# Changes to a minibinder against a DUF3127 domain-containing protein

The target was a DUF3127 domain-containing protein from Prevotellaceae.

Target sequence: MEFTGKIKVVLPEVSGTSSHGEWKSQQYVVETEEQYPKRLLFEVFGAEKIQQFDIHEGEKVTVSFDPTAREHEGKWFGSNRAWNIVKL

Starting minibinder: GLYVAFRIDKNRKLYIHLSDEQLTASELSSKFGGKPVPPKSKIKDPDGNDIDVDVEVERDPDTDRTTYKFNVNGVTFTATLLANGSVQLDVNQ

Predicted starting complex, target first:
């Protein structure tokens, strides 16, 4: 799926450890430039991809992402994981 | 095993969550509990037990870098918040 807009929010990085090593993730909000804007919360997973994509507030981008959902503790959580970012 | 996740916000406040599985950023946003971890505190493991946490914080005003050192169950985390908001992590046992 693709979403095109302007980066509204860069959220703080989340880091952690697991049995498979260290991991990092970062979420972002992208917003369409319309009278009634639409917003997508998306995630970039991995230190290399976060550094490679180098996303800043105010940048115009097209986000390529895979929407997913999973259950945790009786609640459903969605995720929009980006696999590519194109700066406009 | 025990999974450690943390976030350092733009106000330089540290949040830690302990879990029995790796969680996504979406799941963790609800788990970071509303309160940052103070220098000497207790946090809950996934079984509800208290884990002692001692956080050492050192800010370098010349580079605008802040280093957080904390120990969870014998594992030492050294996290450096860079001026651009990135976090560099080093983990030692």
């Amino acid at each position: 799926m693709e979403f095109t807009g302007k980066i509204k929010v860069v959220l703080p990085e989340v880091s952690g450890t697991s049995s498979h090593g260290e991991w990092k993730s970062q979420q972002y909000v992208v917003e369409t430039e319309e009278q009634y804007p639409k917003r997508l919360l998306f995630e970039v997973f991995g230190a290399e991809k976060i550094q490679q994509f180098d996303i800043h507030e105010g940048e115009k981008v097209t986000v390529s992402f895979d929407p997913t959902a999973r259950e945790h503790e009786g609640k459903w959580f969605g995720s929009n994981r980006a696999w590519n970012i194109v700066k406009l | 095993g025990l999974y450690v996740a943390f976030r350092i916000d733009k106000n330089r406040k540290l949040y830690i969550h302990l879990s029995d599985e790796q969680l996504t950023a979406s799941e963790l946003s609800s788990k970071f509990g509303g309160k940052p971890v103070p220098p000497k505190s207790k946090i809950k493991d996934p079984d509800g037990n208290d884990i002692d946490v001692d956080v050492e914080v050192e800010r370098d005003p010349d580079t605008d870098r802040t280093t957080y050192k904390f120990n969870v169950n014998g594992v030492t985390f050294t996290a450096t918040l860079l001026a651009n908001g990135s976090v560099q992590l080093d983990v030692n046992q």

All structures and binding outcomes described here came from a model, and none was measured.

Round 1. The starting design, as the current lead, received p.Phe6Pro and p.Glu27Asp. In the binder's first strand, Phe6 had packed against target Ser15 and paired with its backbone. In the first helix, Glu27 had formed a salt bridge with target Arg70 and rested against target His72 and Phe77. Computed binding went down sharply, and no reliable complex was predicted. Proline lacks the backbone NH used in strand pairing, and aspartate has less reach than glutamate, so either could have been responsible.

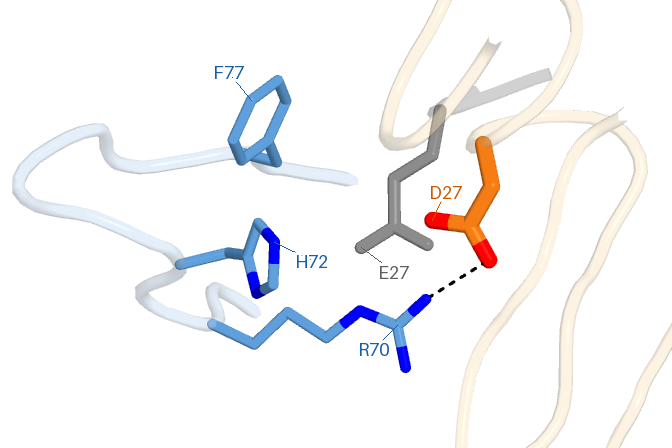
The p.Glu27Asp change with target Arg70, His72 and Phe77, showing the old side chain in gray, the new one in orange and target residues in blue. Only one of the repeated predictions is pictured each time, with dashes for its possible hydrogen bonds; the text counts only contacts that most of the models share.

Round 2. The changes p.Phe77His and p.Leu89Phe replaced binder strand residues that had lain against target Thr17 and Glu22, respectively. Computed binding stayed about level, and neither was kept. His77 added a hydrogen bond to target Thr17, while Phe89 spread across target Ser15, Thr17 and Glu22. Binder Asp90 also came near target Glu22, and repulsion between these acids may have offset any gain.

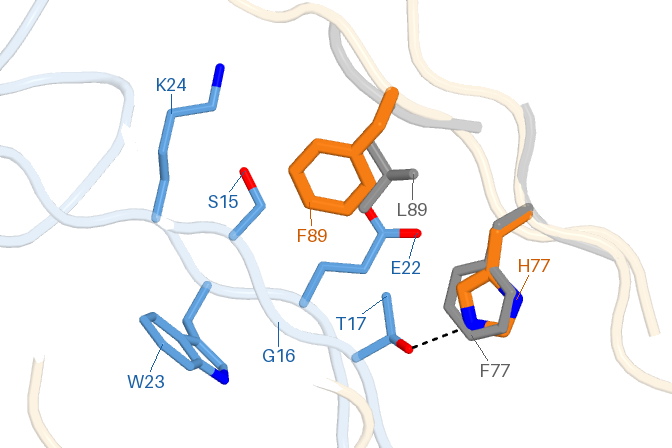
The p.Leu89Phe and p.Phe77His changes, with target residues including Ser15, Thr17 and Glu22.

Round 3. Here p.Glu27Asp was made alone, shortening the side chain that had met target Arg70, His72 and Phe77. Computed binding fell steeply. The model could not place the binder with confidence. Since the charge was unchanged, glutamate's extra methylene probably mattered for reaching the arginine while lying against the aromatic rings.

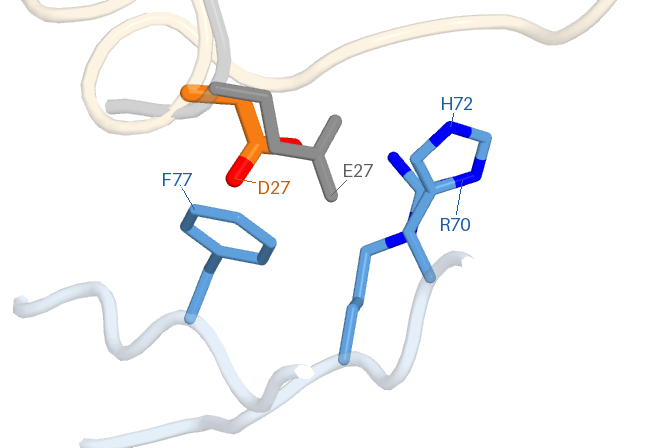
The p.Glu27Asp change beside target Arg70, His72 and Phe77.

Round 4. The pair p.Ile8Val and p.Ser86Phe altered two binder strands. Ile8 had only grazed target Pro12 and Glu13, and Ser86 had brushed the same glutamate. A large drop in computed binding followed, with no dependable bound arrangement. A phenyl ring may have been too bulky for the serine's place, but such faint original contacts did not explain the result.

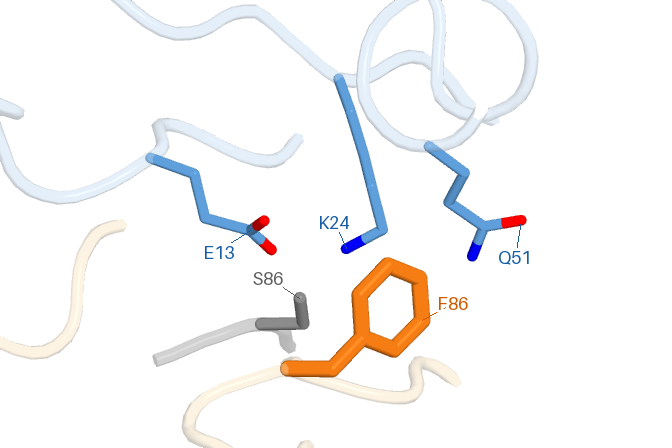
The p.Ser86Phe change with target Glu13, Lys24 and Gln51.

Round 5. Two binder aromatics were replaced through p.Phe6Asn and p.Phe32Ile. Phe6 had paired with and packed against target Ser15, while Phe32, in the helix, had touched target Val14. Computed binding went far down, and no convincing complex emerged. Loss of nonpolar surface along this target strand was a plausible cause, although the effects of the two changes could not be separated.

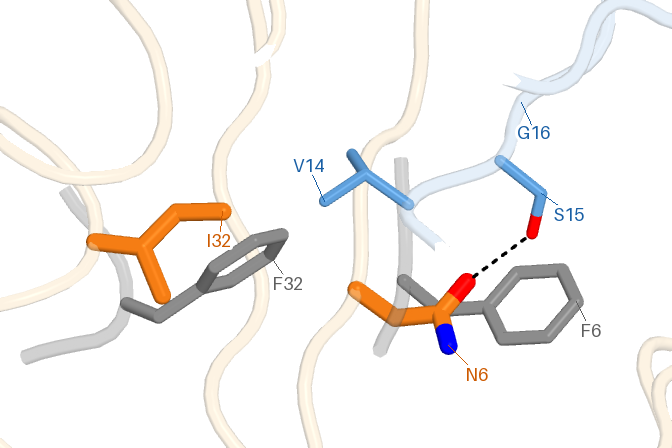
The p.Phe6Asn and p.Phe32Ile changes with target Val14, Ser15 and Gly16.

Round 6. The changes p.Lys35Glu, in a binder loop, and p.Asp54Glu, in the fourth strand, involved residues with no persistent target contact. Computed binding went up, and this variant became the current lead. Neither new residue engaged the target steadily. Elsewhere, binder Glu27 gained packing against target Arg70, and binder Glu21 lost its packing against target His72. The more negative overall charge or a small shift in position may have helped, but the contacts gave no clear explanation.

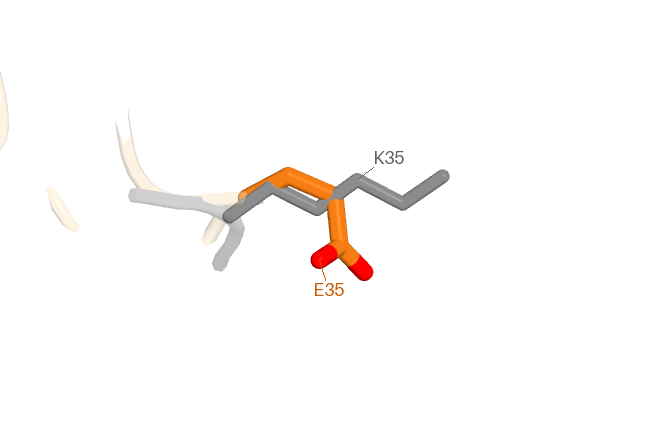
The p.Lys35Glu change, with no target residue near enough to be drawn.

Round 7. This round combined p.Gln22Trp and p.Glu27Leu. Binder loop residue Gln22 had touched target Ser18 and Trp23, with a backbone hydrogen bond to target Arg70. Glu27 had held its salt bridge and packing at target Arg70, His72 and Phe77. Computed binding dropped heavily. Trp22 lay against target Trp23 and Phe45, leaving Ser18, while Leu27 preserved the packing without the charge. Binder Leu23 also lost target His72. The missing salt bridge was a likely contributor, even though binder Glu21 formed its own with target Arg70.

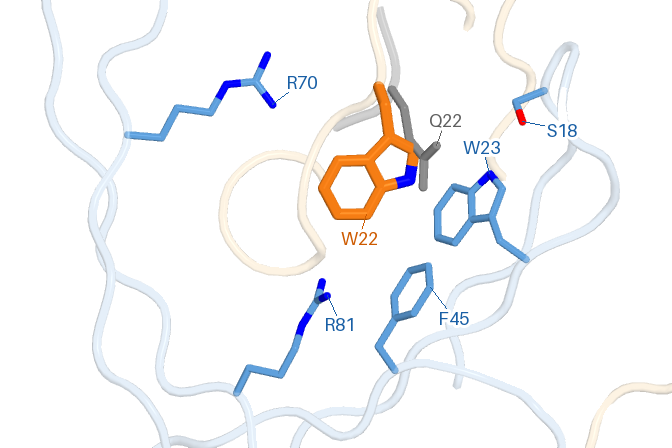
The p.Gln22Trp change with target Ser18, Trp23, Phe45, Arg70 and Arg81.

Round 8. The single change p.Glu21Leu replaced a binder loop residue that had hydrogen-bonded to target His72. The result was much lower computed binding. Leucine made only glancing contact with target Arg70 and His72, suggesting that this polar, basic patch needed a hydrogen-bonding or acidic partner.

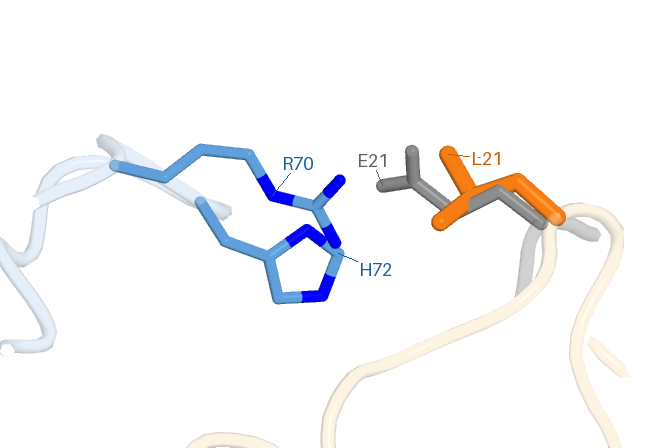
The p.Glu21Leu change beside target Arg70 and His72.

Round 9. With p.Phe6Gln, a polar amide replaced the binder ring that had rested on target Ser15. Computed binding went down by a wide margin. Gln6 retained the backbone pairing and exchanged the packing for a hydrogen bond to that serine, while binder Ala5 lost its packing against target Trp23. The new bond, which would compete with water, apparently could not substitute for the aromatic surface.

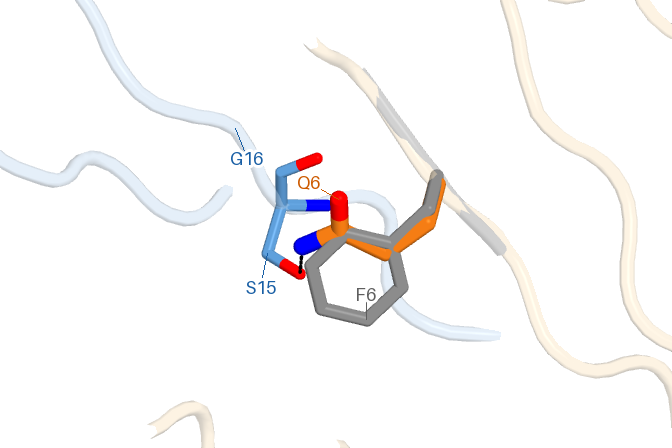
The p.Phe6Gln change with target Ser15 and Gly16.

Round 10. The change p.Gln22Glu put a charge on the binder loop residue that had contacted target Ser18, Trp23 and, through its backbone, Arg70. Computed binding rose, and the change joined the current lead. Binder Glu22 kept the Ser18 and Arg70 contacts and hydrogen-bonded to both the backbone and side chain of target Ser19. A carboxylate is a good acceptor for such donors, which probably outweighed the packing lost at target Trp23 and between binder Val91 and target Thr17.

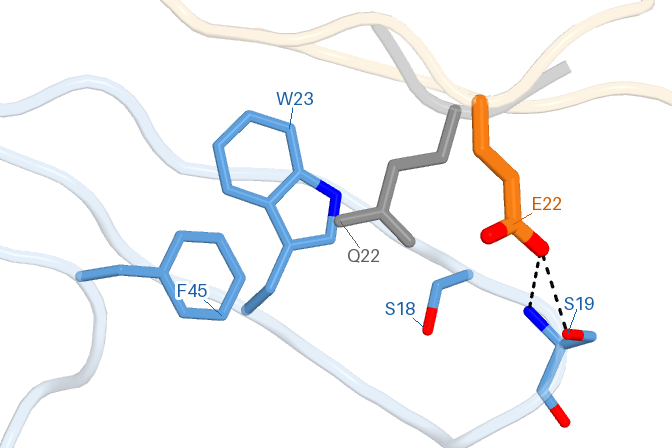
The p.Gln22Glu change with target Ser18, Ser19, Trp23 and Phe45.

Round 11. Next came p.Tyr3Trp with p.Glu22Lys. Both old binder residues had touched target Ser18, and Glu22 had also bonded to target Ser19 and Arg70. Computed binding fell far below that of the current lead, and the binder's placement became uncertain. Lysine could not accept hydrogen bonds as the carboxylate had, although the larger ring in the first strand may also have interfered.

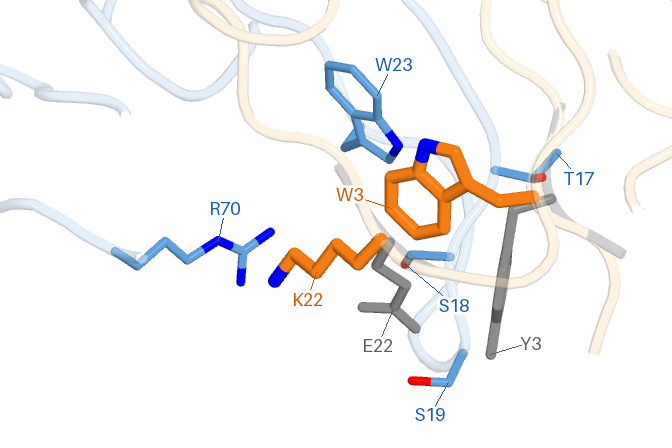
The p.Tyr3Trp and p.Glu22Lys variant laid onto the earlier design's pose, with target Thr17, Ser18, Ser19, Trp23 and Arg70.

Round 12. The binder received p.Tyr3Leu and p.Ser41Ala. Tyr3 had leaned on target Ser18, whereas Ser41, in the third strand, had made no lasting target contact. Computed binding went up, so both were carried into the current lead. Leu3 still packed against Ser18, and Ala41 remained without a steady partner. An aromatic ring thus seemed unnecessary at position 3, but the unchanged contacts did not reveal which change helped.

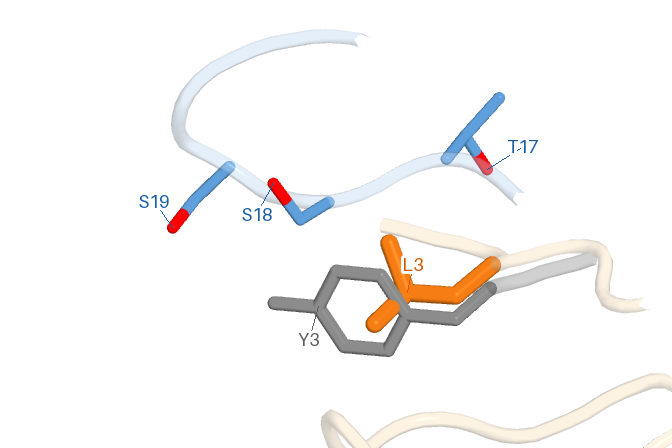
The p.Tyr3Leu change beside target Thr17, Ser18 and Ser19.

Round 13. In the binder's first strand, p.Ala5Tyr enlarged a residue that had only skimmed target Ser15, Gly16 and Trp23. Computed binding declined sharply. Tyr5 did pack against target Trp23, but its bulk may have strained the backbone pairing made by its neighbours, Val4 and Phe6.

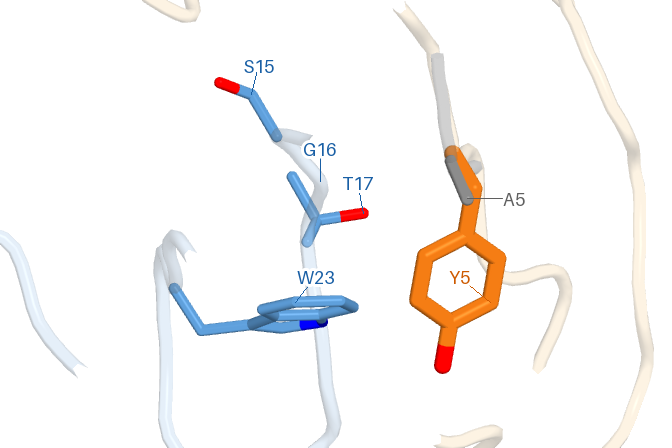
The p.Ala5Tyr change with target Ser15, Gly16, Thr17 and Trp23.

Round 14. The changes p.Ile8Ala and p.Val91His were made together. Binder Ile8 had lightly touched target Pro12 and Glu13, and Val91, in the seventh strand, had packed against target Glu22. The pair sent computed binding steeply down. Ala8 kept the faint contacts, and His91 added a hydrogen bond to target Glu22. These contacts did not account for the loss, though removing β-branched residues might have weakened the binder's own sheet.

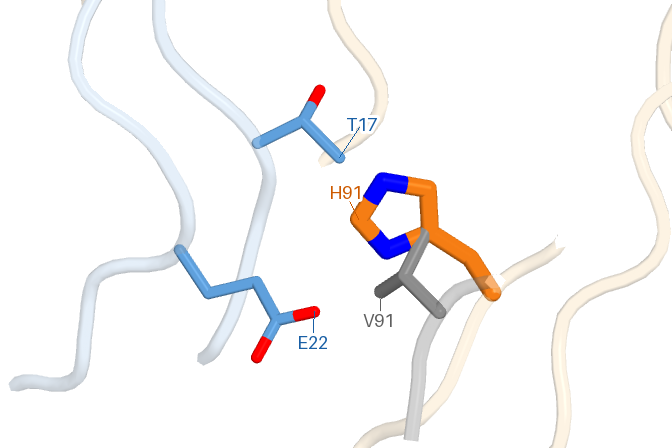
The p.Val91His change beside target Thr17 and Glu22.

Round 15. With p.Glu27Ser, a small neutral residue replaced the binder glutamate that had engaged target Arg70, His72 and Phe77. Computed binding was greatly reduced. Ser27 found no stable partner, and binder Glu22, Leu23 and Ala25 lost their respective contacts with target Arg70, His72 and Gln27. The glutamate therefore appeared to hold the surrounding loop and helix against the target.

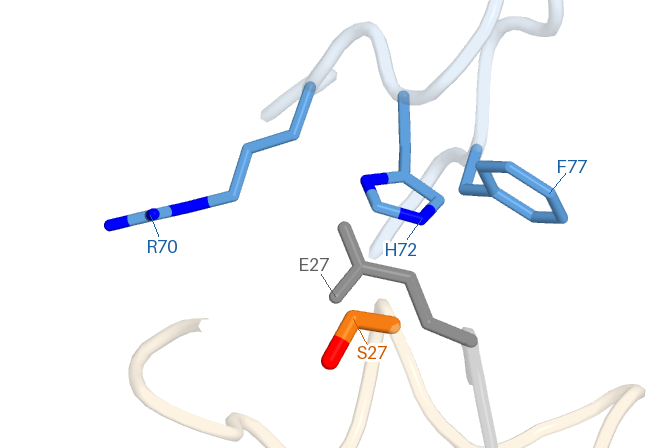
The p.Glu27Ser change with target Arg70, His72 and Phe77.

Round 16. Two binder side chains were made smaller by p.Phe6Leu and p.Leu89Ala, at positions that had contacted target Ser15 and Glu22, respectively. Computed binding went down a long way. Leu6 preserved both backbone pairing and packing, but Ala89 scarcely reached the target. Binder Asp90 approached the like-charged target Glu22, to which binder Val91 gained a backbone hydrogen bond. Reduced nonpolar bulk at either changed position could have caused the decline.

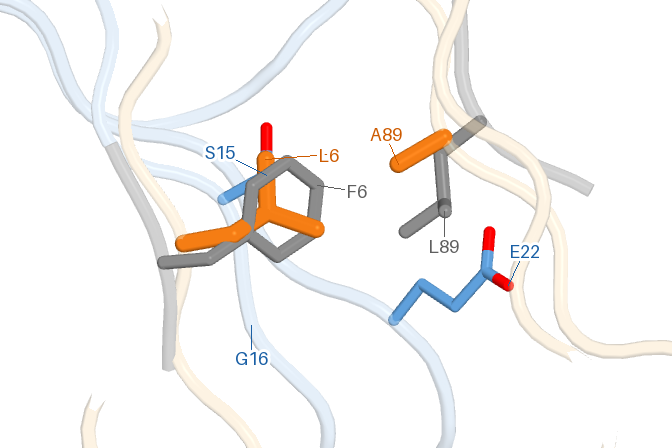
The p.Phe6Leu and p.Leu89Ala changes with target Ser15, Gly16 and Glu22.

Round 17. In the binder's seventh strand, p.Leu89Phe and p.Val91Ile enlarged residues that had both rested against target Glu22. Computed binding was essentially unchanged, and the current lead stood. Both new residues maintained that contact, and Phe89 also reached target Ser15. As in round 2, this surface seemed to tolerate more hydrophobic bulk without rewarding it.

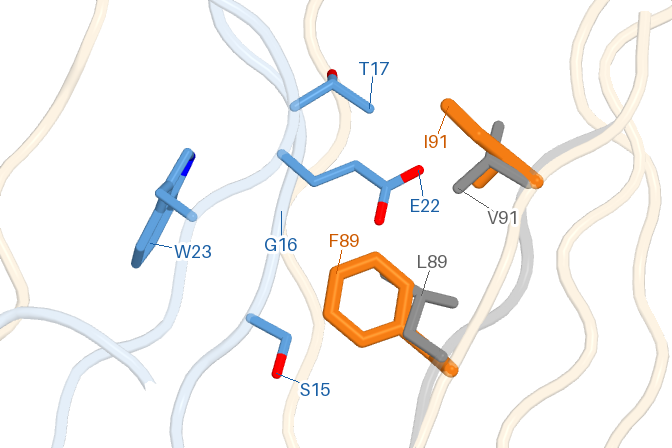
The p.Leu89Phe and p.Val91Ile changes, with target residues including Ser15, Thr17 and Glu22.

Round 18. The change p.Glu22Asp was paired with p.Leu28Lys. Binder Glu22 had contacted target Ser18, Ser19 and Arg70, and Leu28, in the helix, had packed against target Trp23. Computed binding dropped steeply. Asp22 held both serines but lost the backbone bond to Arg70. Lys28 stayed against Trp23 and formed a salt bridge with target Glu43, but lay near the positive target Arg81. Other contacts shifted, with binder Glu27 losing target His72. Charge repulsion, the shorter loop side chain or both may have unsettled the interface.

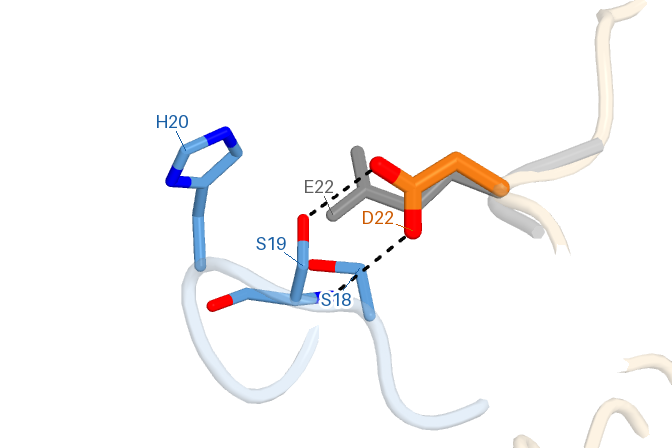
The p.Glu22Asp change with target Ser18, Ser19 and His20.

The best design overall came from round 12 and carried p.Tyr3Leu, p.Gln22Glu, p.Lys35Glu, p.Ser41Ala and p.Asp54Glu. Its computed binding was far above that of the starting design, and its interface was predicted with confidence.

Final sequence: GLLVAFRIDKNRKLYIHLSDEELTASELSSKFGGEPVPPKAKIKDPDGNDIDVEVEVERDPDTDRTTYKFNVNGVTFTATLLANGSVQLDVNQ

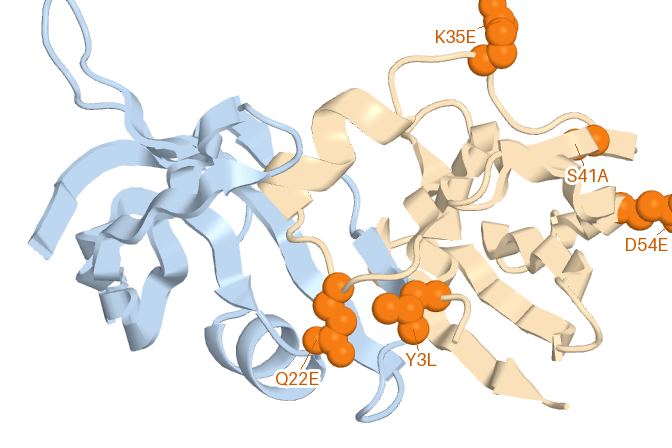
The whole final complex, with the target in pale blue, the binder in pale orange and side chains that differ from the start as orange spheres.

Against this target, the predictions favored glutamates at binder positions 21, 22 and 27. Glu27 needed its length, and probably its charge, to engage target Arg70, His72 and Phe77. Glu21 supplied a hydrogen bond to target His72 that leucine could not. Binder Glu22, bonded to target Ser19, was the only change shown to raise computed binding by itself.

The predictions also favored a first strand whose Val4 and Phe6 paired with the backbone of target Thr17 and Ser15, with a small residue at position 5 and phenylalanine at position 6. Leucine sufficed at position 3. The best design retained nonpolar Leu28 and Phe32 against target Trp23 and Val14, and Leu89 and Val91 against target Glu22, although none of these was varied alone. The changes to avoid were shortening or neutralizing the interface glutamates, crowding position 5 and making position 6 polar. Added contacts were not enough in themselves, since several variants gained hydrogen bonds or salt bridges while computed binding went down.